Client: Which surface of the target, an OmpA-like domain-containing protein from Dechloromonas, does this minibinder cover?

Target sequence: MPVLCLLTACAGQPSIAPSAPDKKGKRPAAVQVDEGKPLSEAQVIAAVDDEKSIYFASGQTMVDEPGKQKLQLHAARLKENPKLQVRLVGYTDDRGSSSYNLLIAEQRVDAVFRLLRSYGVPARQLQRYALGGEKNSNNCTSPACLAKMRRVELIDKE

Starting binder: FQELLAGMTPEEQRAEIAYQRGKIKRFQALARKSPEEIKQDPGKRALYQRDYDERMAIIEKLMAELGPDPELQAQYEEIKAAN

Predicted starting complex, target first:
Amino acid sequence: MPVLCLLTACAGQPSIAPSAPDKKGKRPAAVQVDEGKPLSEAQVIAAVDDEKSIYFASGQTMVDEPGKQKLQLHAARLKENPKLQVRLVGYTDDRGSSSYNLLIAEQRVDAVFRLLRSYGVPARQLQRYALGGEKNSNNCTSPACLAKMRRVELIDKE
Amino acid sequence: FQELLAGMTPEEQRAEIAYQRGKIKRFQALARKSPEEIKQDPGKRALYQRDYDERMAIIEKLMAELGPDPELQAQYEEIKAAN
């Protein structure tokens, strides 16, 4: 006759913490390595990590104000973690020649490097690479997709 | 420019010289491979020249801070002569 057991069984529900905020640019679970096919433009756009990317307008090598604010946050993170290393990787869209694109990518990487240095990040925490347009998807033709390609990525190395 | 170089150890300064030298040599090799691309576009030619001048200025300042070094001087003369 003890109905108390049923009420006690209901008291054990797990507390559901508020969902972690969804990160912009998070890859959907359905986005997987394609079997030899190029990614769609939507998949290319979704694969770019916005928090770790500094974007550039076409032909530009100067970091804009949103990019500077993002780099200040990364600089604080790097200064608080002296053993953390970050690889700076420069990309362009695939417009122009490969030698021109590589020069632009090099200048973008150096601009980001100089800003992080000016924010107090030691040079030993930073590595510089430029890939230009050679590793970007051939399917990227829309303005929105090309804007994602014109970037410097910050890749943590532990 | 000064912020880039501030606080570097001599080892970091030598690494920076090597980095800048490597970038100059890479573009010198590309220029030899396709000289028409550079010569046919005045904007590209000016961009390449400015890039070279800026990188050489960094090397020269770091070499002055490190003091005389025959190996660094020989490497500097090599890239200058190839331009």

Consultant: Mainly a helical face running from the target's Ser99 to Ser118, plus Ser97 in a loop and Arg128 on a strand. All structures and binding effects here are computed, not observed. Each variant is compared with the parent, meaning the best design so far.

Client: The binder's Glu16, in its first helix, forms a salt bridge with the target's Arg128. Is Glu16 to Asn expected to increase affinity?

Consultant: No, a large decrease is expected, and no reliable bound arrangement emerges. Asn is shorter and uncharged, so the lost charge pairing is the likely cause.

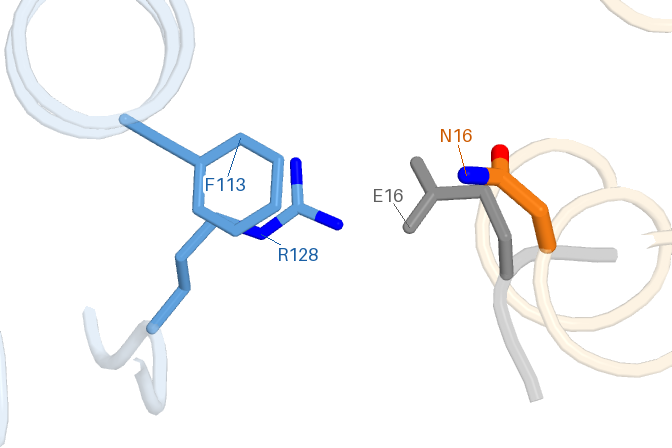
Glu16 to Asn near Phe113 and Arg128, with the old side chain gray, the new one orange and target residues blue. Only one of the repeated predictions is pictured each time, with dashes for its possible hydrogen bonds; the text follows the consensus of the predictions, so the two can differ.

Client: In the binder's second helix, Glu37 hydrogen-bonds to the target's Ser97 and Ser99; in its third, Asp51 rests on the target's Leu103. Is binding gained or reduced with Glu37 to Asn plus Asp51 to Glu?

Consultant: Reduced, the prediction says. Asn37 only grazes Ser97. Glu51 hydrogen-bonds to the target's Gln107 but sits near its similarly charged Glu106. Lost serine bonds or repulsion could be responsible.

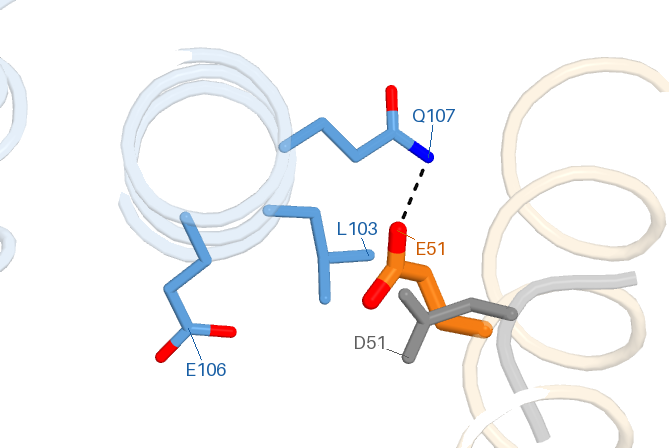
Asp51 to Glu beside the target's Leu103, Glu106 and Gln107.

Client: Tyr52 and Lys61, in the binder's third helix, make no lasting target contact. What happens with Tyr52 to Phe plus Lys61 to Leu?

Consultant: Binding likely goes up, and this variant becomes the parent. Neither new residue engages the target, so the contacts don't explain it. More hydrophobic side chains might steady the binder's fold, but neither edit can be credited alone.

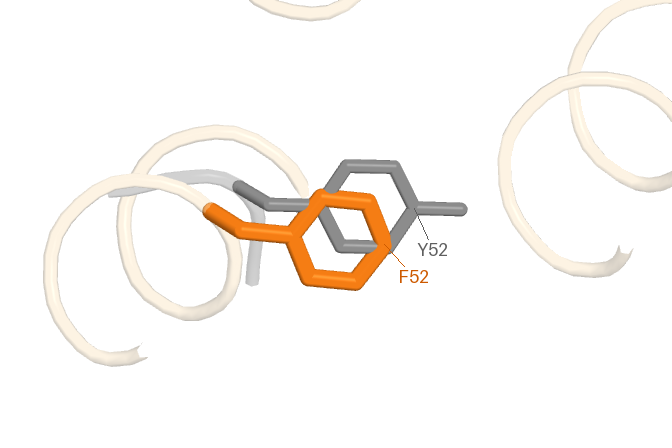
Tyr52 to Phe, with no target residue close enough to draw.

Client: The binder's Gln20, in the first helix, just brushes the target's Arg128. Should Gln20 to Tyr raise affinity?

Consultant: No, a steep fall is expected. The ring only skims the target's Asp110, Arg114 and Arg128, and the binder's Tyr48 loses its hydrogen bond to Ser99. The added bulk may shift the binder's seating.

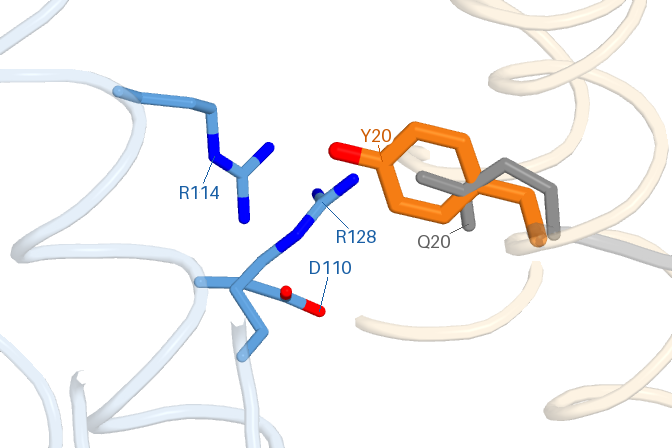
Gln20 to Tyr near the target's Asp110, Arg114 and Arg128.

Client: The binder's Tyr19, also in that helix, hydrogen-bonds to the target's Asp110 and lies against Arg128. Its Asp51 touches Leu103 and, in this parent, hydrogen-bonds to Gln107. Is binding gained or reduced with Tyr19 to His plus Asp51 to Glu?

Consultant: Greatly reduced, by prediction. Glu51 keeps both partners, while His19 stays against Arg128 but loses Asp110. That suggests tyrosine's long-reaching hydroxyl matters, though the paired edit leaves doubt.

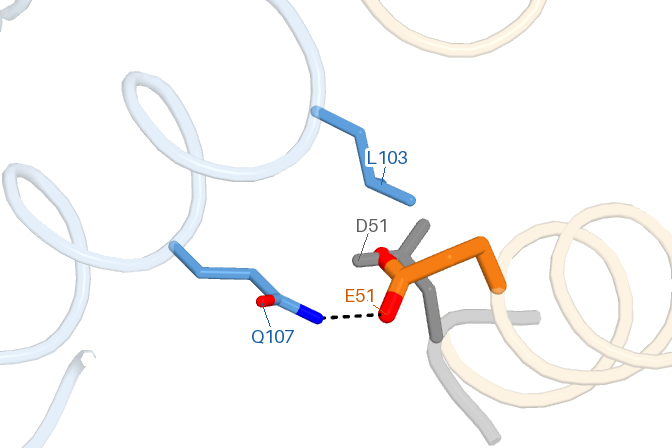
Asp51 to Glu with the target's Leu103 and Gln107.

Client: From those same contacts, what happens with Tyr19 to Glu plus Asp51 to Met?

Consultant: Binding likely drops sharply. Glu19 forms a salt bridge with Arg128 but gives up Asp110. Met51 hardly reaches Gln107, and the binder's Tyr48 leaves Ser99 and Leu103. The new charge pair apparently cannot cover those losses.

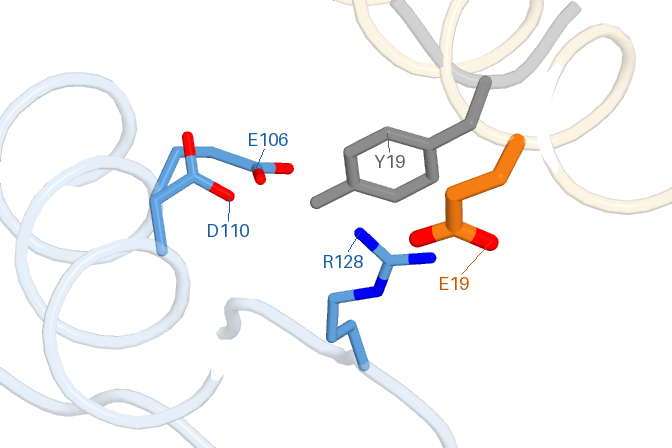
Tyr19 to Glu near the target's Glu106, Asp110 and Arg128.

Client: Met8, in the binder's opening loop, lightly touches the target's Arg117 and Ala123, while Glu16 pairs with Arg128. Is Met8 to Lys plus Glu16 to Tyr expected to increase affinity?

Consultant: No, a large decrease is expected, with no dependable model of the complex. Removing the acid at position 16 could be enough, so the effect of Lys8 is unclear.

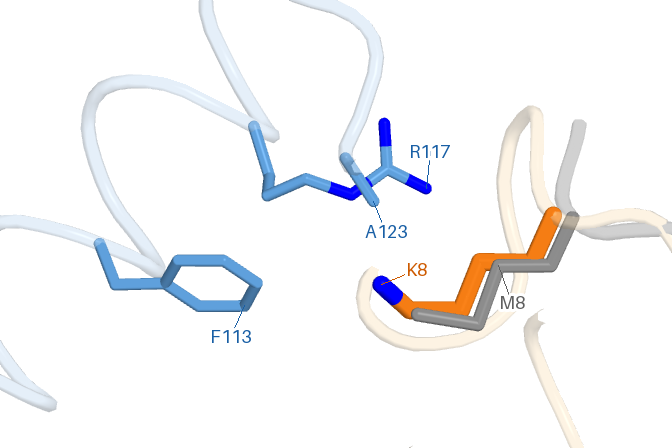
Met8 to Lys, laid onto the parent's pose, near the target's Phe113, Arg117 and Ala123.

Client: Is binding gained or reduced with Tyr19 to Asp alone, replacing the ring that meets Asp110 and Arg128?

Consultant: Predicted binding is much reduced. Asp19 holds no steady target contact. Like His and Glu, it probably lacks the reach to serve both partners, and its charge is ill suited to the target's Asp110.

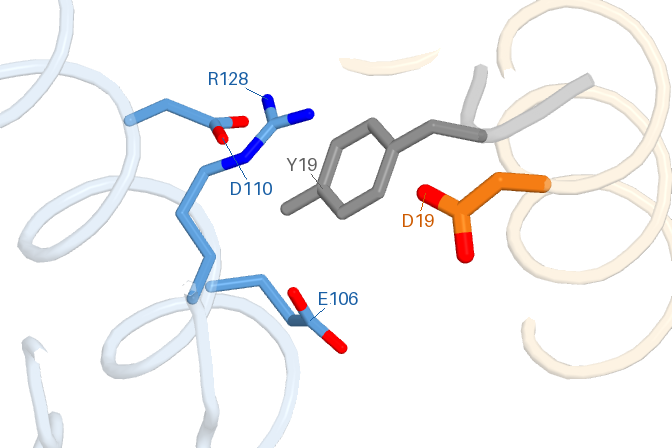
Tyr19 to Asp near the target's Glu106, Asp110 and Arg128.

Client: What happens when Glu16, the partner of Arg128, goes to Leu?

Consultant: Binding likely falls a long way, and the binder's placement becomes uncertain. Leu offers comparable bulk without charge, which suggests that filling the space is not enough.

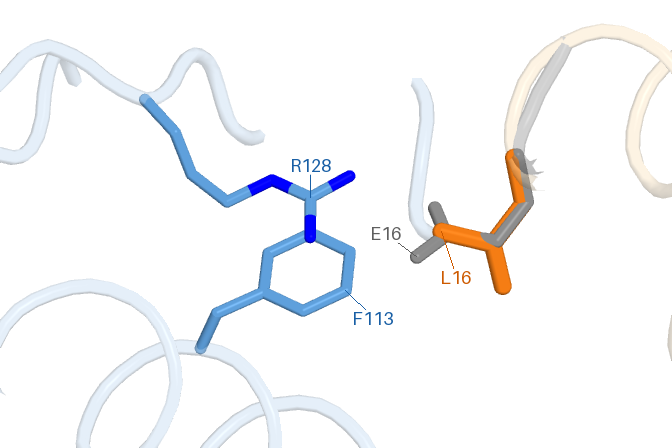
Glu16 to Leu, laid onto the parent's pose, near the target's Phe113 and Arg128.

Client: With Glu16 on Arg128 and Glu37 on the target's serines, should Glu16 to Arg plus Glu37 to Pro raise affinity?

Consultant: No, a large decrease is expected, again without a trustworthy pose. Arg16 would face another positive charge, while proline cannot make those side-chain hydrogen bonds and may distort its helix. Either could hurt.

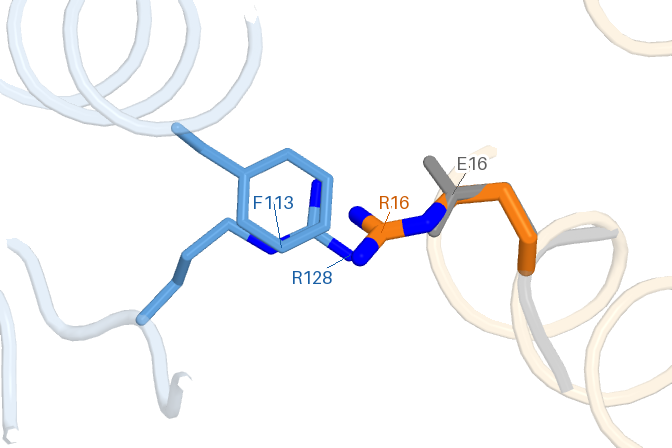
Glu16 to Arg, laid onto the parent's pose, near the target's Phe113 and Arg128.

Client: Leu47, in the binder's third helix, nestles against the target's Tyr100 and Leu103, and Asp51 meets Leu103 and Gln107. Is binding gained or reduced with Leu47 to Lys plus Asp51 to Glu?

Consultant: Strongly reduced, in the prediction. Lys47 also reaches the target's Ile104, but brings charge to a hydrophobic patch. Glu51 keeps its partners yet approaches the acidic Asp110, and the binder's Tyr48 loses its Ser99 bond. Both edits are plausible causes.

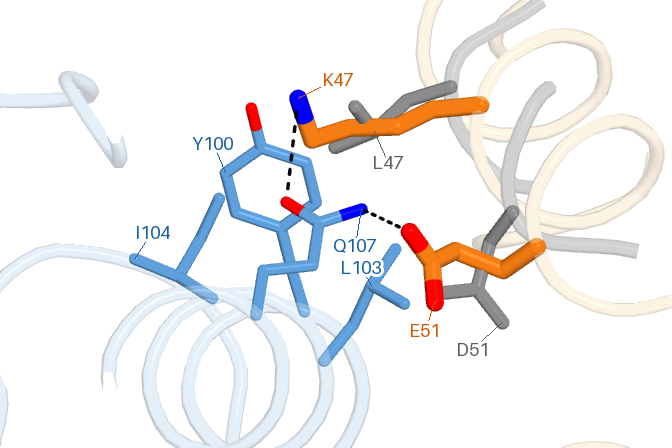
Leu47 to Lys and Asp51 to Glu near the target's Tyr100, Leu103, Ile104 and Gln107.

Client: Leu4, in the binder's opening loop, leans on the target's Phe113, and its backbone hydrogen-bonds to Arg117. What happens with Leu4 to Glu?

Consultant: Binding likely stays put, so the parent stands. Glu4 keeps the backbone bond and trades Phe113 for the target's Arg114, perhaps a roughly even exchange.

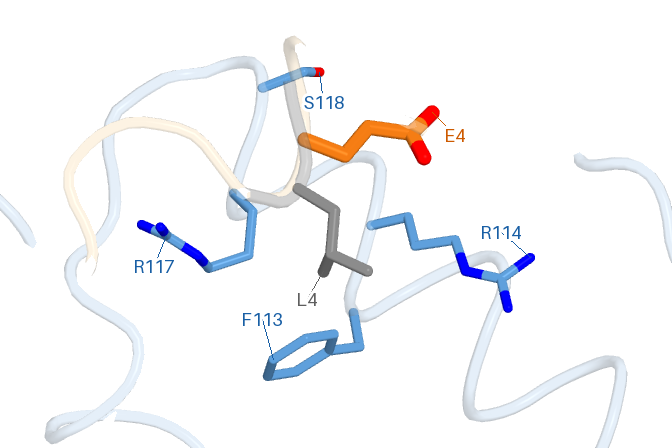
Leu4 to Glu among the target's Phe113, Arg114, Arg117 and Ser118.

Client: Is Leu4 to Trp, at that same spot on Phe113 and Arg117, expected to increase affinity?

Consultant: Yes, a large increase is expected, making this the new parent. Trp4 covers Phe113 and Arg114 together and keeps the backbone bond. Its broad ring plausibly suits both an aromatic neighbor and arginine's flat end. The binder's Tyr19 also regains packing on Asp110, and its Arg26 a salt bridge with Glu106.

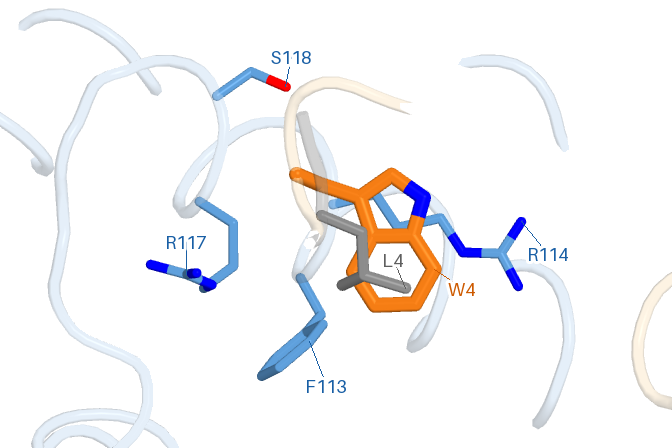
Leu4 to Trp among the target's Phe113, Arg114, Arg117 and Ser118.

Client: So Trp4 spans Phe113 and Arg114, and Leu47 sits on Tyr100 and Leu103. Is binding gained or reduced with Trp4 to Leu plus Leu47 to Gln?

Consultant: Heavily reduced, as modelled. Leu4 lets go of Arg114, while Gln47 keeps its partners and adds Ile104. Undoing the tryptophan could explain the drop, so the polar Gln47 cannot be judged separately.

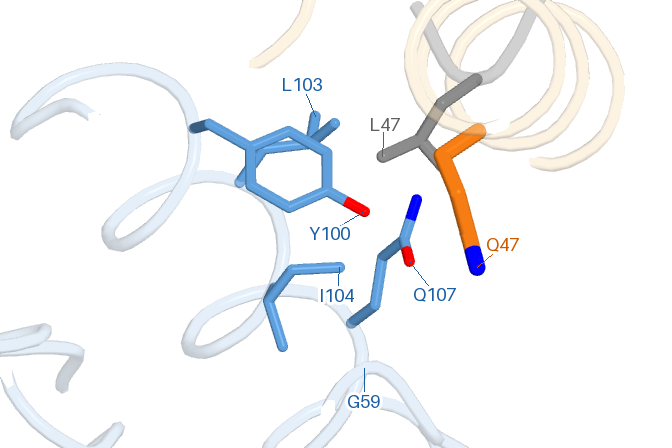
Leu47 to Gln near the target's Gly59, Tyr100, Leu103, Ile104 and Gln107.

Client: The binder's Leu30, in the first helix, grazes the target's Ser99 and Leu102. What happens with Leu30 to Met plus Leu47 to Val, at the Tyr100 and Leu103 patch?

Consultant: Binding likely stays about level, and neither edit is kept. Met30 settles against Ser99 and Leu102, while the smaller Val47 retains only Tyr100. A gain and a loss may cancel, or both may be minor.

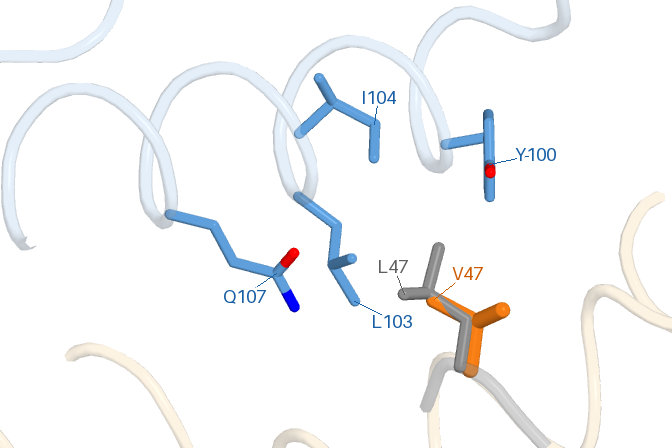
Leu47 to Val near the target's Tyr100, Leu103, Ile104 and Gln107.

Client: The binder's Arg26, in the first helix, lies on the target's Leu102 and pairs with Glu106. Should Arg26 to Gln raise affinity?

Consultant: No, little change is expected, and Arg26 stays. Gln26 scarcely meets either residue, but the binder's Tyr19 picks up a hydrogen bond to Glu106. This salt bridge seems dispensable, perhaps because the binder's Lys23 also pairs with Glu106.

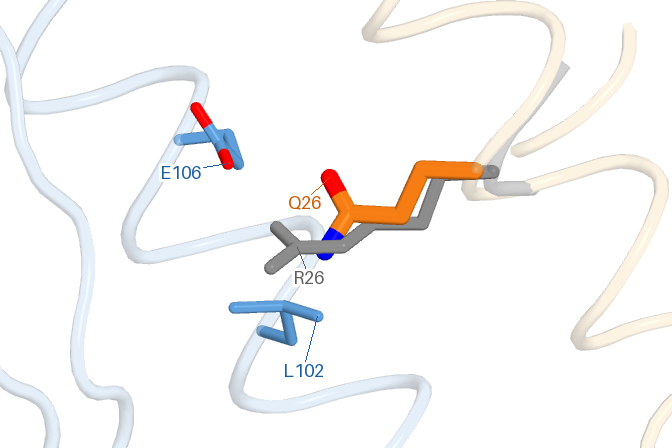
Arg26 to Gln beside the target's Leu102 and Glu106.

Client: Ala6, in the binder's opening loop, bonds through its backbone to the target's Arg117, and Phe27, in the first helix, covers Leu102, Leu103 and Glu106. Is binding gained or reduced with Ala6 to Glu plus Phe27 to Met?

Consultant: Neither; it is predicted to be about unchanged, so the parent remains. Glu6 keeps the backbone bond, Met27 holds only Leu103, and the binder's Met8 now rests on Arg117. Both positions may be tolerant, or the effects may offset.

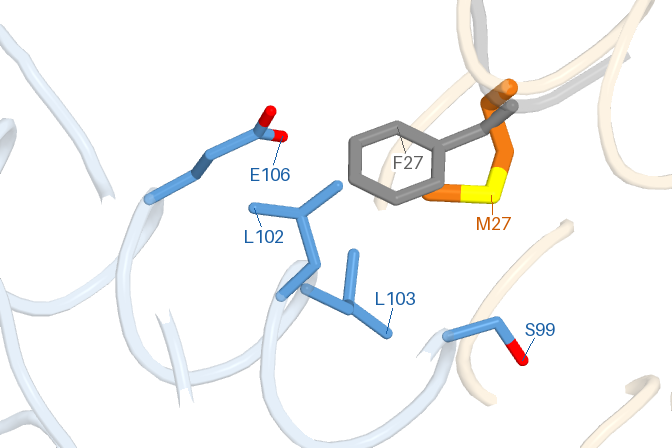
Phe27 to Met near the target's Ser99, Leu102, Leu103 and Glu106.

Client: Which design comes out best overall?

Consultant: The one carrying Leu4 to Trp, Tyr52 to Phe and Lys61 to Leu. Its modelled interface is confident, and its predicted binding is far better than the starting design's.

Final binder: FQEWLAGMTPEEQRAEIAYQRGKIKRFQALARKSPEEIKQDPGKRALYQRDFDERMAIIELLMAELGPDPELQAQYEEIKAAN

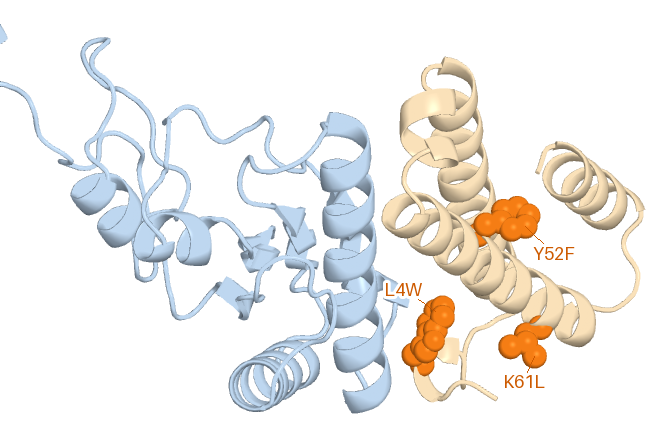
The final complex, with the target pale blue, the binder pale orange and side chains that differ from the start as orange spheres.

Client: What does this target want from a binder?

Consultant: The predictions favor Trp at binder position 4, across the target's Phe113 and Arg114; Glu at 16, opposite Arg128; and Tyr at 19, linking Asp110 and Arg128. They also favor Phe52 and Leu61 as a pair, away from the interface.

With less certainty, since these edits come in pairs, they favor a hydrophobic residue at 47 against Tyr100 and Leu103, Glu37 on the serines, and the short Asp at 51. The binder's Lys23 and Arg55 supply positive partners for Glu106 and Asp110, though neither is varied, while positions 6, 26, 27 and 30 appear more forgiving. The predictions argue against removing the acid at 16, shortening the side chain at 19, or placing a bulky tyrosine at 20.